The starting design is a 125-residue nanobody set against RhaS, the L-rhamnose operon regulatory protein. All three of its CDR loops, along with part of its framework, meet a target surface built from loops, strands and a stretch of helix. The structures and binding effects described here are all computed, not measured.

Target sequence: MKYRELKPTIALEPYIHSFWELKGDETDSQWERNFPDGCPGLVINLGNECITDNGVLRMDFGKTYAVGTMTSFKDSFIEEGTHLFGVCLKPASFSNFYSFAALNELTGKTVQFEKSNSFSIEKLIRNPADYLNSFFVNRLQTTHNGLLQSVIADIHRSNGQLSIDHLAKRNFVTVRWLERNFKTYIGITPKAYSNIVRFQNAFALIKSSSNEQSLLDIAFECGFYDHSHLANEIKRNTGVFPSQL

Starting nanobody: EVQLVESGGGLVQPGGSLRLSCAASGFTFGRYNMSWVRQAPGKGLEWVATIGSRGDDAYYVDSVKGRFTISRDNAKKSLYLQMNSLRAEDTAVYYCARSSGLTLLGSGEPYFKHRGQGTLVTVSS

Numbering runs sequentially along each chain rather than following an antibody scheme, and residues belong to the nanobody unless identified as the target's. Tyr59, Leu102 and Leu104 cover a hydrophobic patch that includes target Phe61, Ile121 and Ile125. Asn33 hydrogen-bonds to a neighboring target loop, and several salt bridges complete the interface. Each variant is made from, and ranked against, the current lead, initially this design.

## Variant 1: R31N

Arg31, in CDR1, forms a salt bridge with target Glu79 and a backbone hydrogen bond to target Asn48. Asparagine here is predicted to destabilize the complex. The variant cannot be placed reliably on the target, but a shorter, neutral side chain would be expected to forfeit the salt bridge.

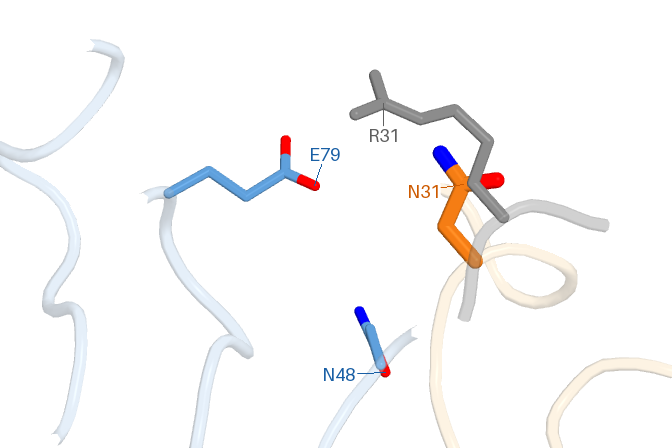
R31N beside target Asn48 and Glu79, with the old side chain gray, the new one orange and target residues blue. The close-ups each come from a single predicted structure, whose polar contacts are dashed; only those that persist from model to model count as bonds in the text.

## Variant 2: N33S+Y59F+L102Y

Asn33, Tyr59 and Leu102 all touch target Phe61, and they hydrogen-bond to the target backbone at Gly47, Gly62 and Leu46, respectively. Replacing them together is predicted to destabilize the complex strongly. The new arrangement is uncertain. Lost polar groups or crowding by the new tyrosine could contribute, but their effects cannot be separated here.

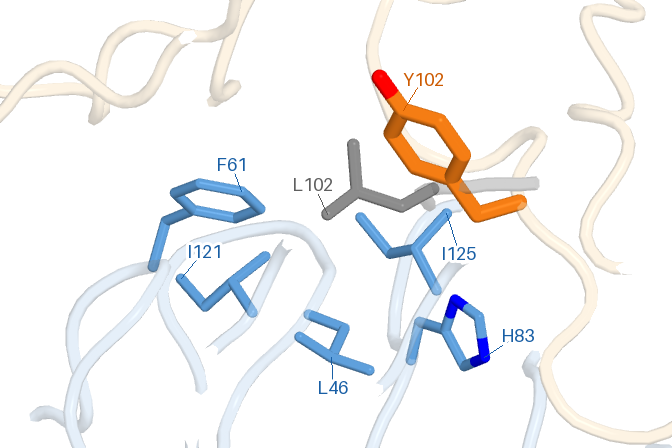
L102Y among target Leu46, Phe61, His83, Ile121 and Ile125.

## Variant 3: R31D

This substitution reverses the charge of Arg31, the partner of target Glu79. The prediction is a less stable complex. No dependable structure emerges, and although aspartate might repel the glutamate, loss of the positive charge would account for both substitutions at this position.

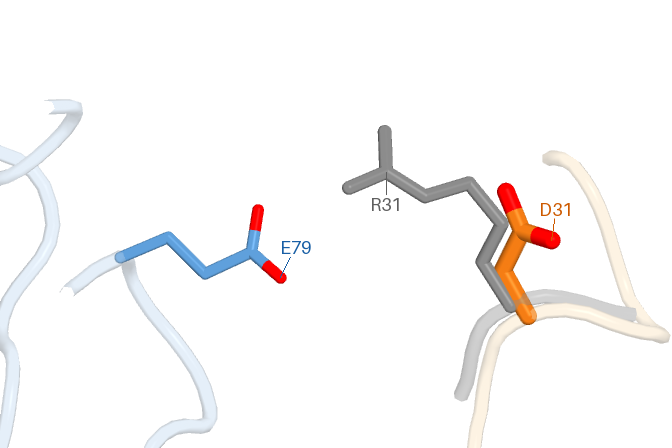
R31D next to target Glu79.

## Variant 4: Y59N+S100T+L104V

Tyr59 lies against target Phe61, Gly62 and Ile121, and Leu104 against target Phe85, Ile125 and Pro128, while Ser100 only grazes target Gly81, Thr82 and His83. The combination is predicted to destabilize the complex. Its contacts are unresolved, though shrinking two side chains plausibly leaves the hydrophobic patch less well covered.

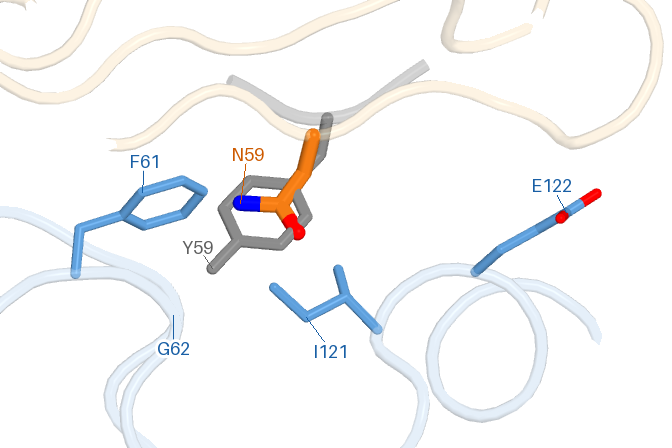
Y59N with target Phe61, Gly62, Ile121 and Glu122.

## Variant 5: N33F+Y111L+K113H

Asn33 hydrogen-bonds to target Gly47 and Asn48, Lys113 pairs with target Glu26, and Tyr111 has no persistent partner. Destabilization is again predicted, without a trustworthy structure. Phenylalanine lacks the amide's hydrogen-bonding groups and histidine is mostly uncharged, so either could be costly.

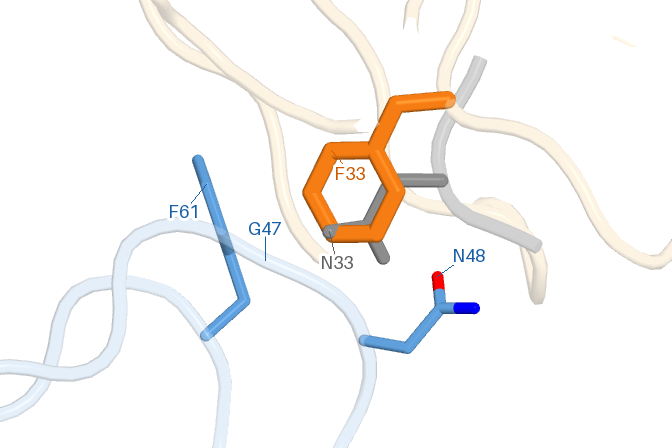
N33F beside target Gly47, Asn48 and Phe61.

## Variant 6: R54G

Arg54, in CDR2, bridges target Glu49 and Asp60 while resting against the like-charged target Arg58. Removing its side chain is predicted to destabilize the complex. The resulting geometry is unclear, but the outcome suggests that the salt bridges and packing outweigh the nearby repulsion.

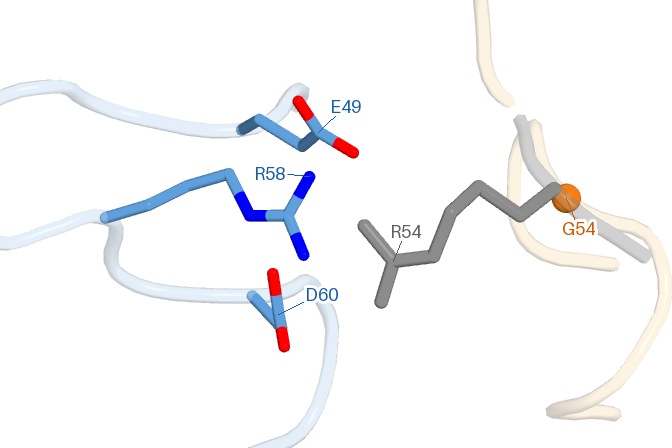
R54G near target Glu49, Arg58 and Asp60.

## Variant 7: N33S

Asn33, which contacts target Gly47, Asn48 and Phe61, now changes alone. Serine is predicted to destabilize the complex, and its placement is uncertain. It can donate a hydrogen bond but may be too short to reach the target backbone. The penalty is smaller than in variant 2, implying that the other substitutions there add to the cost.

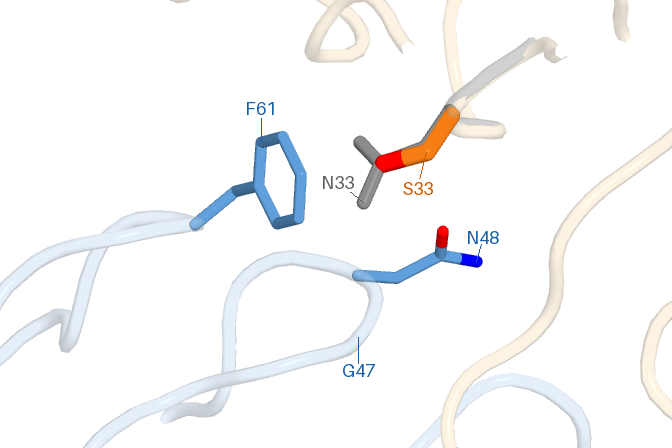
N33S laid onto the earlier design's pose, with target Gly47, Asn48 and Phe61.

## Variant 8: Y59R

Arginine replaces the CDR2 tyrosine that sits against target Phe61 and Ile121 and hydrogen-bonds to target Gly62. A large destabilization is predicted. No reliable model shows the new contacts, but a flexible, charged chain is probably a poor replacement for an aromatic ring on this nonpolar surface.

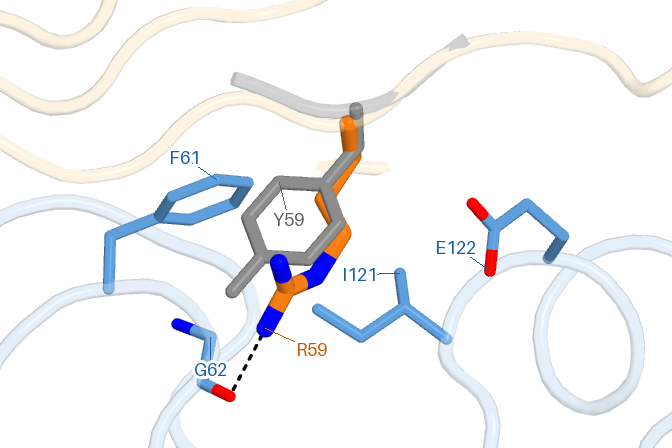
Y59R among target Phe61, Gly62, Ile121 and Glu122.

## Variant 9: G52L

Gly52, in CDR2, makes only glancing contact with target Phe61. Installing leucine is predicted to destabilize the complex, so the starting design remains the current lead. The variant's fit is undetermined. There may be no room for a bulky side chain, or the loop may need glycine's backbone freedom.

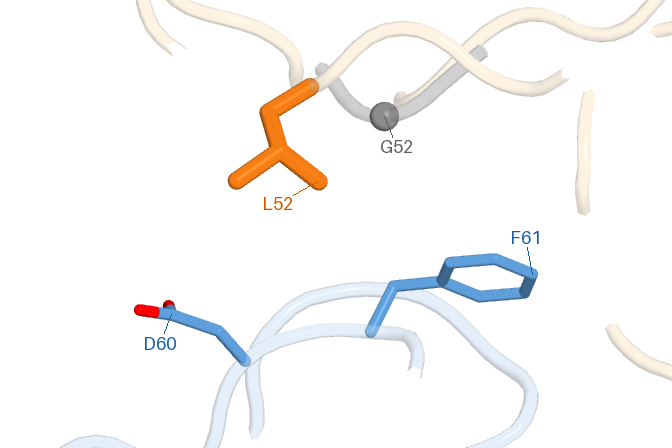
G52L beside target Asp60 and Phe61.

## Variant 10: L104Y

Leu104, in CDR3, nestles among target Phe85, Ile125 and Pro128. Tyrosine is predicted to stabilize the complex, and this variant becomes the current lead. The new side chain rests against target Arg126 instead. Aromatic rings often associate favorably with arginine, which may more than repay the contacts given up.

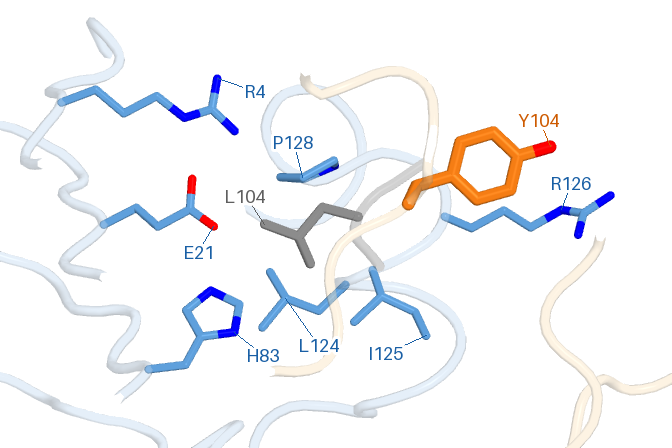
L104Y with target Arg4, Glu21, His83, Leu124, Ile125, Arg126 and Pro128.

## Variant 11: G101S+T103S+Y104M

In the current lead, Gly101 brushes target Leu46, Gly47 and His83, Thr103 hydrogen-bonds to target Lys23, and Tyr104 meets target Arg126. These CDR3 substitutions are together predicted to destabilize the complex severely and are not kept. Losing the ring or altering the loop's shape might be responsible, but there is no credible structure to distinguish the possibilities.

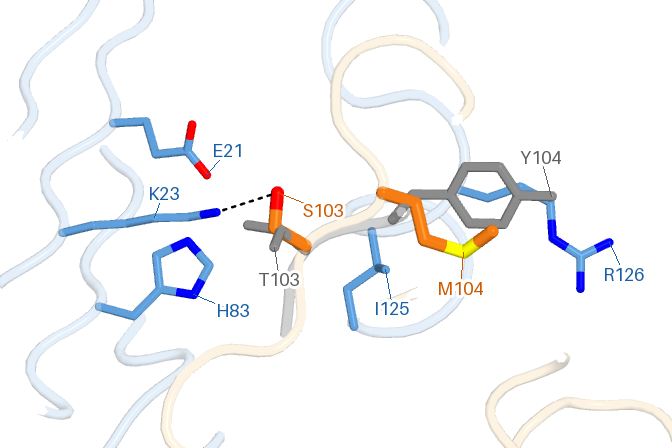
Y104M and T103S near target Glu21, Lys23, His83, Ile125 and Arg126.

## Variant 12: D57T+Y104L+S107E

Asp57 forms a salt bridge with target Lys63, Tyr104 leans on target Arg126, and Ser107 makes no lasting contact. The set is predicted to stabilize the complex, and all three substitutions pass into the current lead. Thr57 skims target Phe61, the restored Leu104 touches target Ile125 and Pro128, and Glu107 has no steady partner. These contacts do not explain the gain, which cannot be assigned to any one substitution.

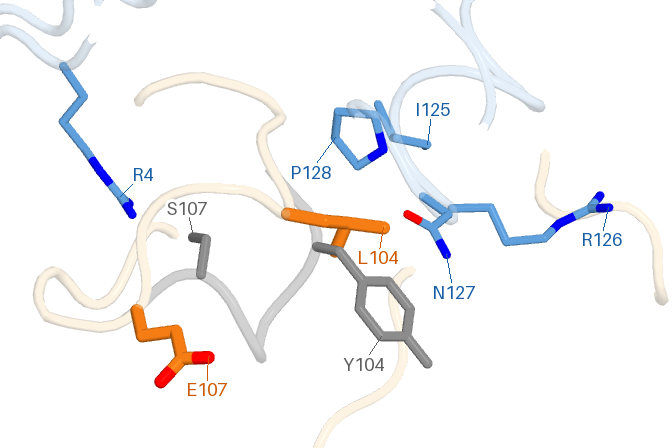
Y104L and S107E with target Arg4, Ile125, Arg126, Asn127 and Pro128.

## Variant 13: N33A

Asn33 still hydrogen-bonds to target Gly47 and Asn48, and it fits against target Asn48 and Phe61. With alanine, the complex is predicted to be much less stable. The new contacts cannot be defined, but a methyl group offers no hydrogen bond and probably fills too little space.

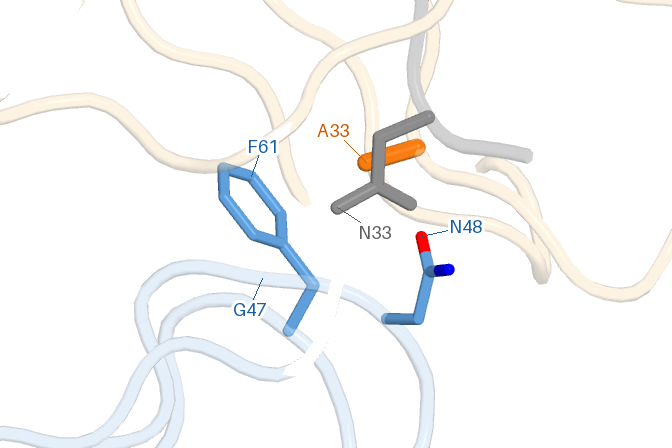
N33A next to target Gly47, Asn48 and Phe61.

## Variant 14: N33Y+T103K+L105Q

In the current lead, Asn33 holds the target loop at Gly47 and Asn48, Thr103 has no consistent contact, and Leu105 touches target Arg4, Leu6, Glu21 and Pro128. Changing all three is predicted to destabilize the complex greatly, leaving the binding geometry in doubt. Extra bulk at position 33 and lost hydrophobicity at 105 are both plausible causes.

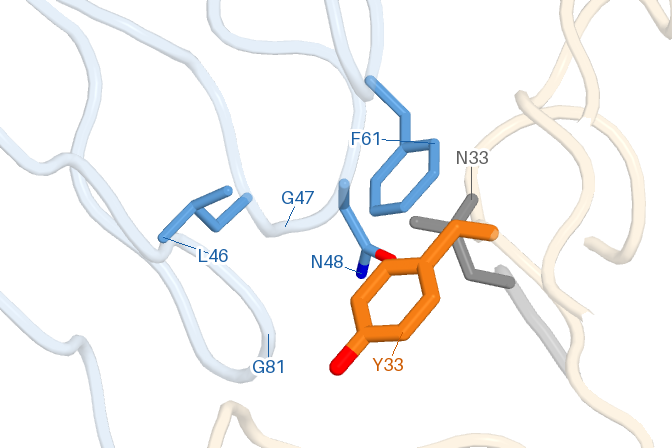
N33Y among target Leu46, Gly47, Asn48, Phe61 and Gly81.

## Variant 15: Y59H

A smaller, more polar ring replaces Tyr59, which contacts target Phe61, Gly62 and Ile121. This substitution is predicted to destabilize the complex sharply. His59 keeps the same neighbors but loses the hydrogen bond to the target Gly62 backbone, and elsewhere Lys113 parts from target Glu26. Those losses may contribute, and histidine, like arginine, probably suits the hydrophobic patch less well than tyrosine.

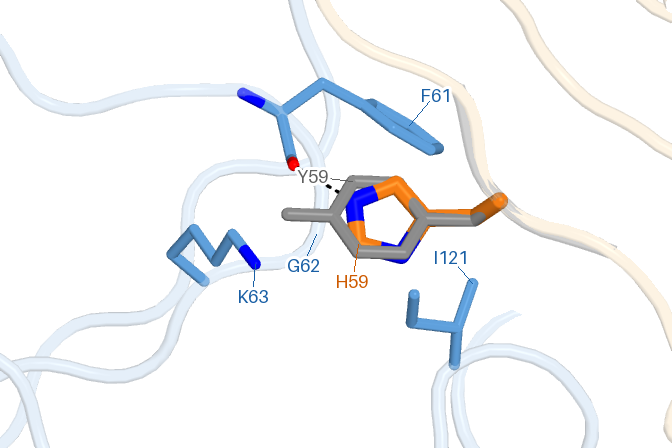
Y59H with target Phe61, Gly62, Lys63 and Ile121, the old binder laid onto the new pose.

## Variant 16: N33L

Leucine resembles Asn33 in size and branching, but presents a nonpolar tip where the amide meets target Gly47. The exchange is predicted to destabilize the complex. Leu33 touches target Gly47 and Phe61 and retains its backbone hydrogen bond to target Asn48, but the bond to target Gly47 disappears. Trp47, Leu102 and Leu104 also lose contacts with target Ile125, His83 and Pro128, respectively. Taken with serine and alanine, this suggests that the position needs both asparagine's reach and its polarity.

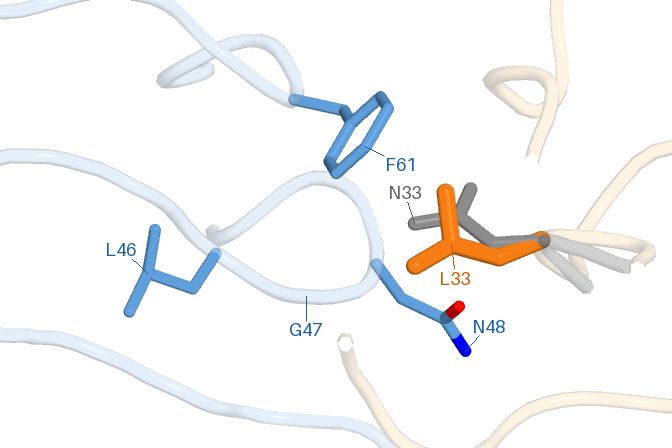
N33L beside target Leu46, Gly47, Asn48 and Phe61.

## Variant 17: S100I

Ser100, in CDR3, has only marginal contact with target Lys23, Gly81 and His83. Isoleucine is predicted to stabilize the complex strongly, making this variant the current lead. Ile100 presses against target Glu80 and Gly81, while Leu105 regains a backbone hydrogen bond to target Ile125 and packing against target Ile125 and Arg126. The branched side chain probably fills unused space and helps seat the loop.

Meanwhile, Arg98 loses its salt bridge with target Glu80, and Tyr59 its hydrogen bond to target Gly62. That bond therefore seems dispensable, which points to ring packing as the tyrosine's main contribution.

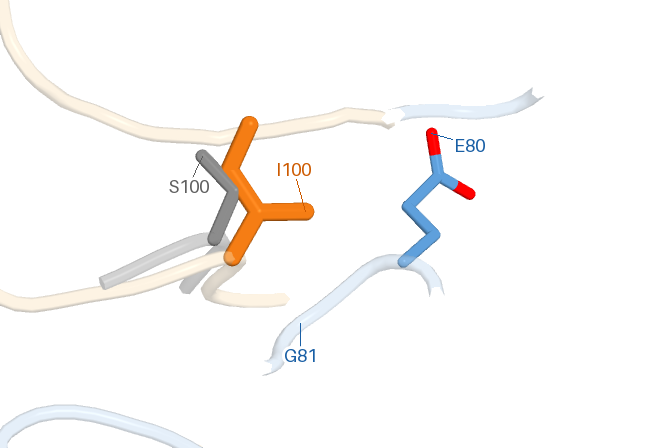
S100I with target Glu80 and Gly81.

## The final design

Variant 17 ranks best overall and is predicted to form a far more stable complex than the starting design, from which it differs by D57T+S100I+S107E.

Final nanobody: EVQLVESGGGLVQPGGSLRLSCAASGFTFGRYNMSWVRQAPGKGLEWVATIGSRGDTAYYVDSVKGRFTISRDNAKKSLYLQMNSLRAEDTAVYYCARSIGLTLLGEGEPYFKHRGQGTLVTVSS

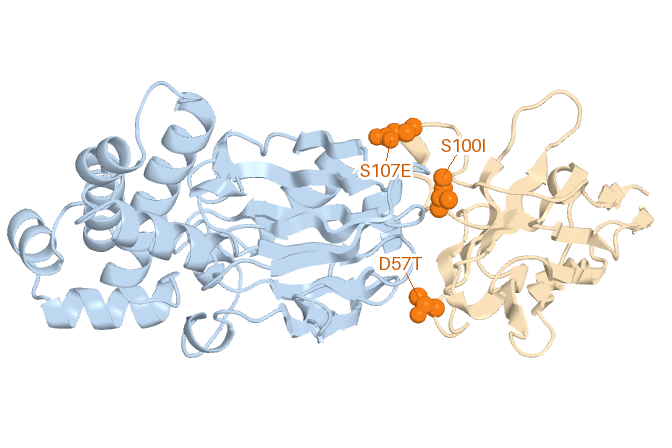
The whole final complex, with the target pale blue, the binder pale orange and side chains that differ from the start as orange spheres.

## What the target favors

The predictions favor hydrophobic cover over target Phe61, Ile121 and Ile125, supplied by Tyr59, Leu102, Leu104 and Leu105 with help from Trp47, Thr50 and Thr57. Position 104 has some latitude: the final design carries leucine, but tyrosine ranks higher in the only isolated comparison. Asparagine is preferred at 33, where it reaches the target Gly47 backbone. The clearest predicted gain comes from a branched, nonpolar isoleucine at 100, against target Glu80 and Gly81.

Around this core, the models favor complementary charges. Arg54 pairs with target Glu49 and Asp60, Asp62 with target Arg126, Lys65 with target Glu122, Glu107 with target Arg4, and Lys113 with target Glu26 and Glu80. Arginine is also preferred at 31 in the starting design, although its salt bridge is not among the final contacts.

The predictions argue against removing Arg31 or Arg54, adding bulk at Gly52, shortening Asn33 or making it nonpolar, and exchanging Tyr59 for a charged side chain or a smaller, more polar ring.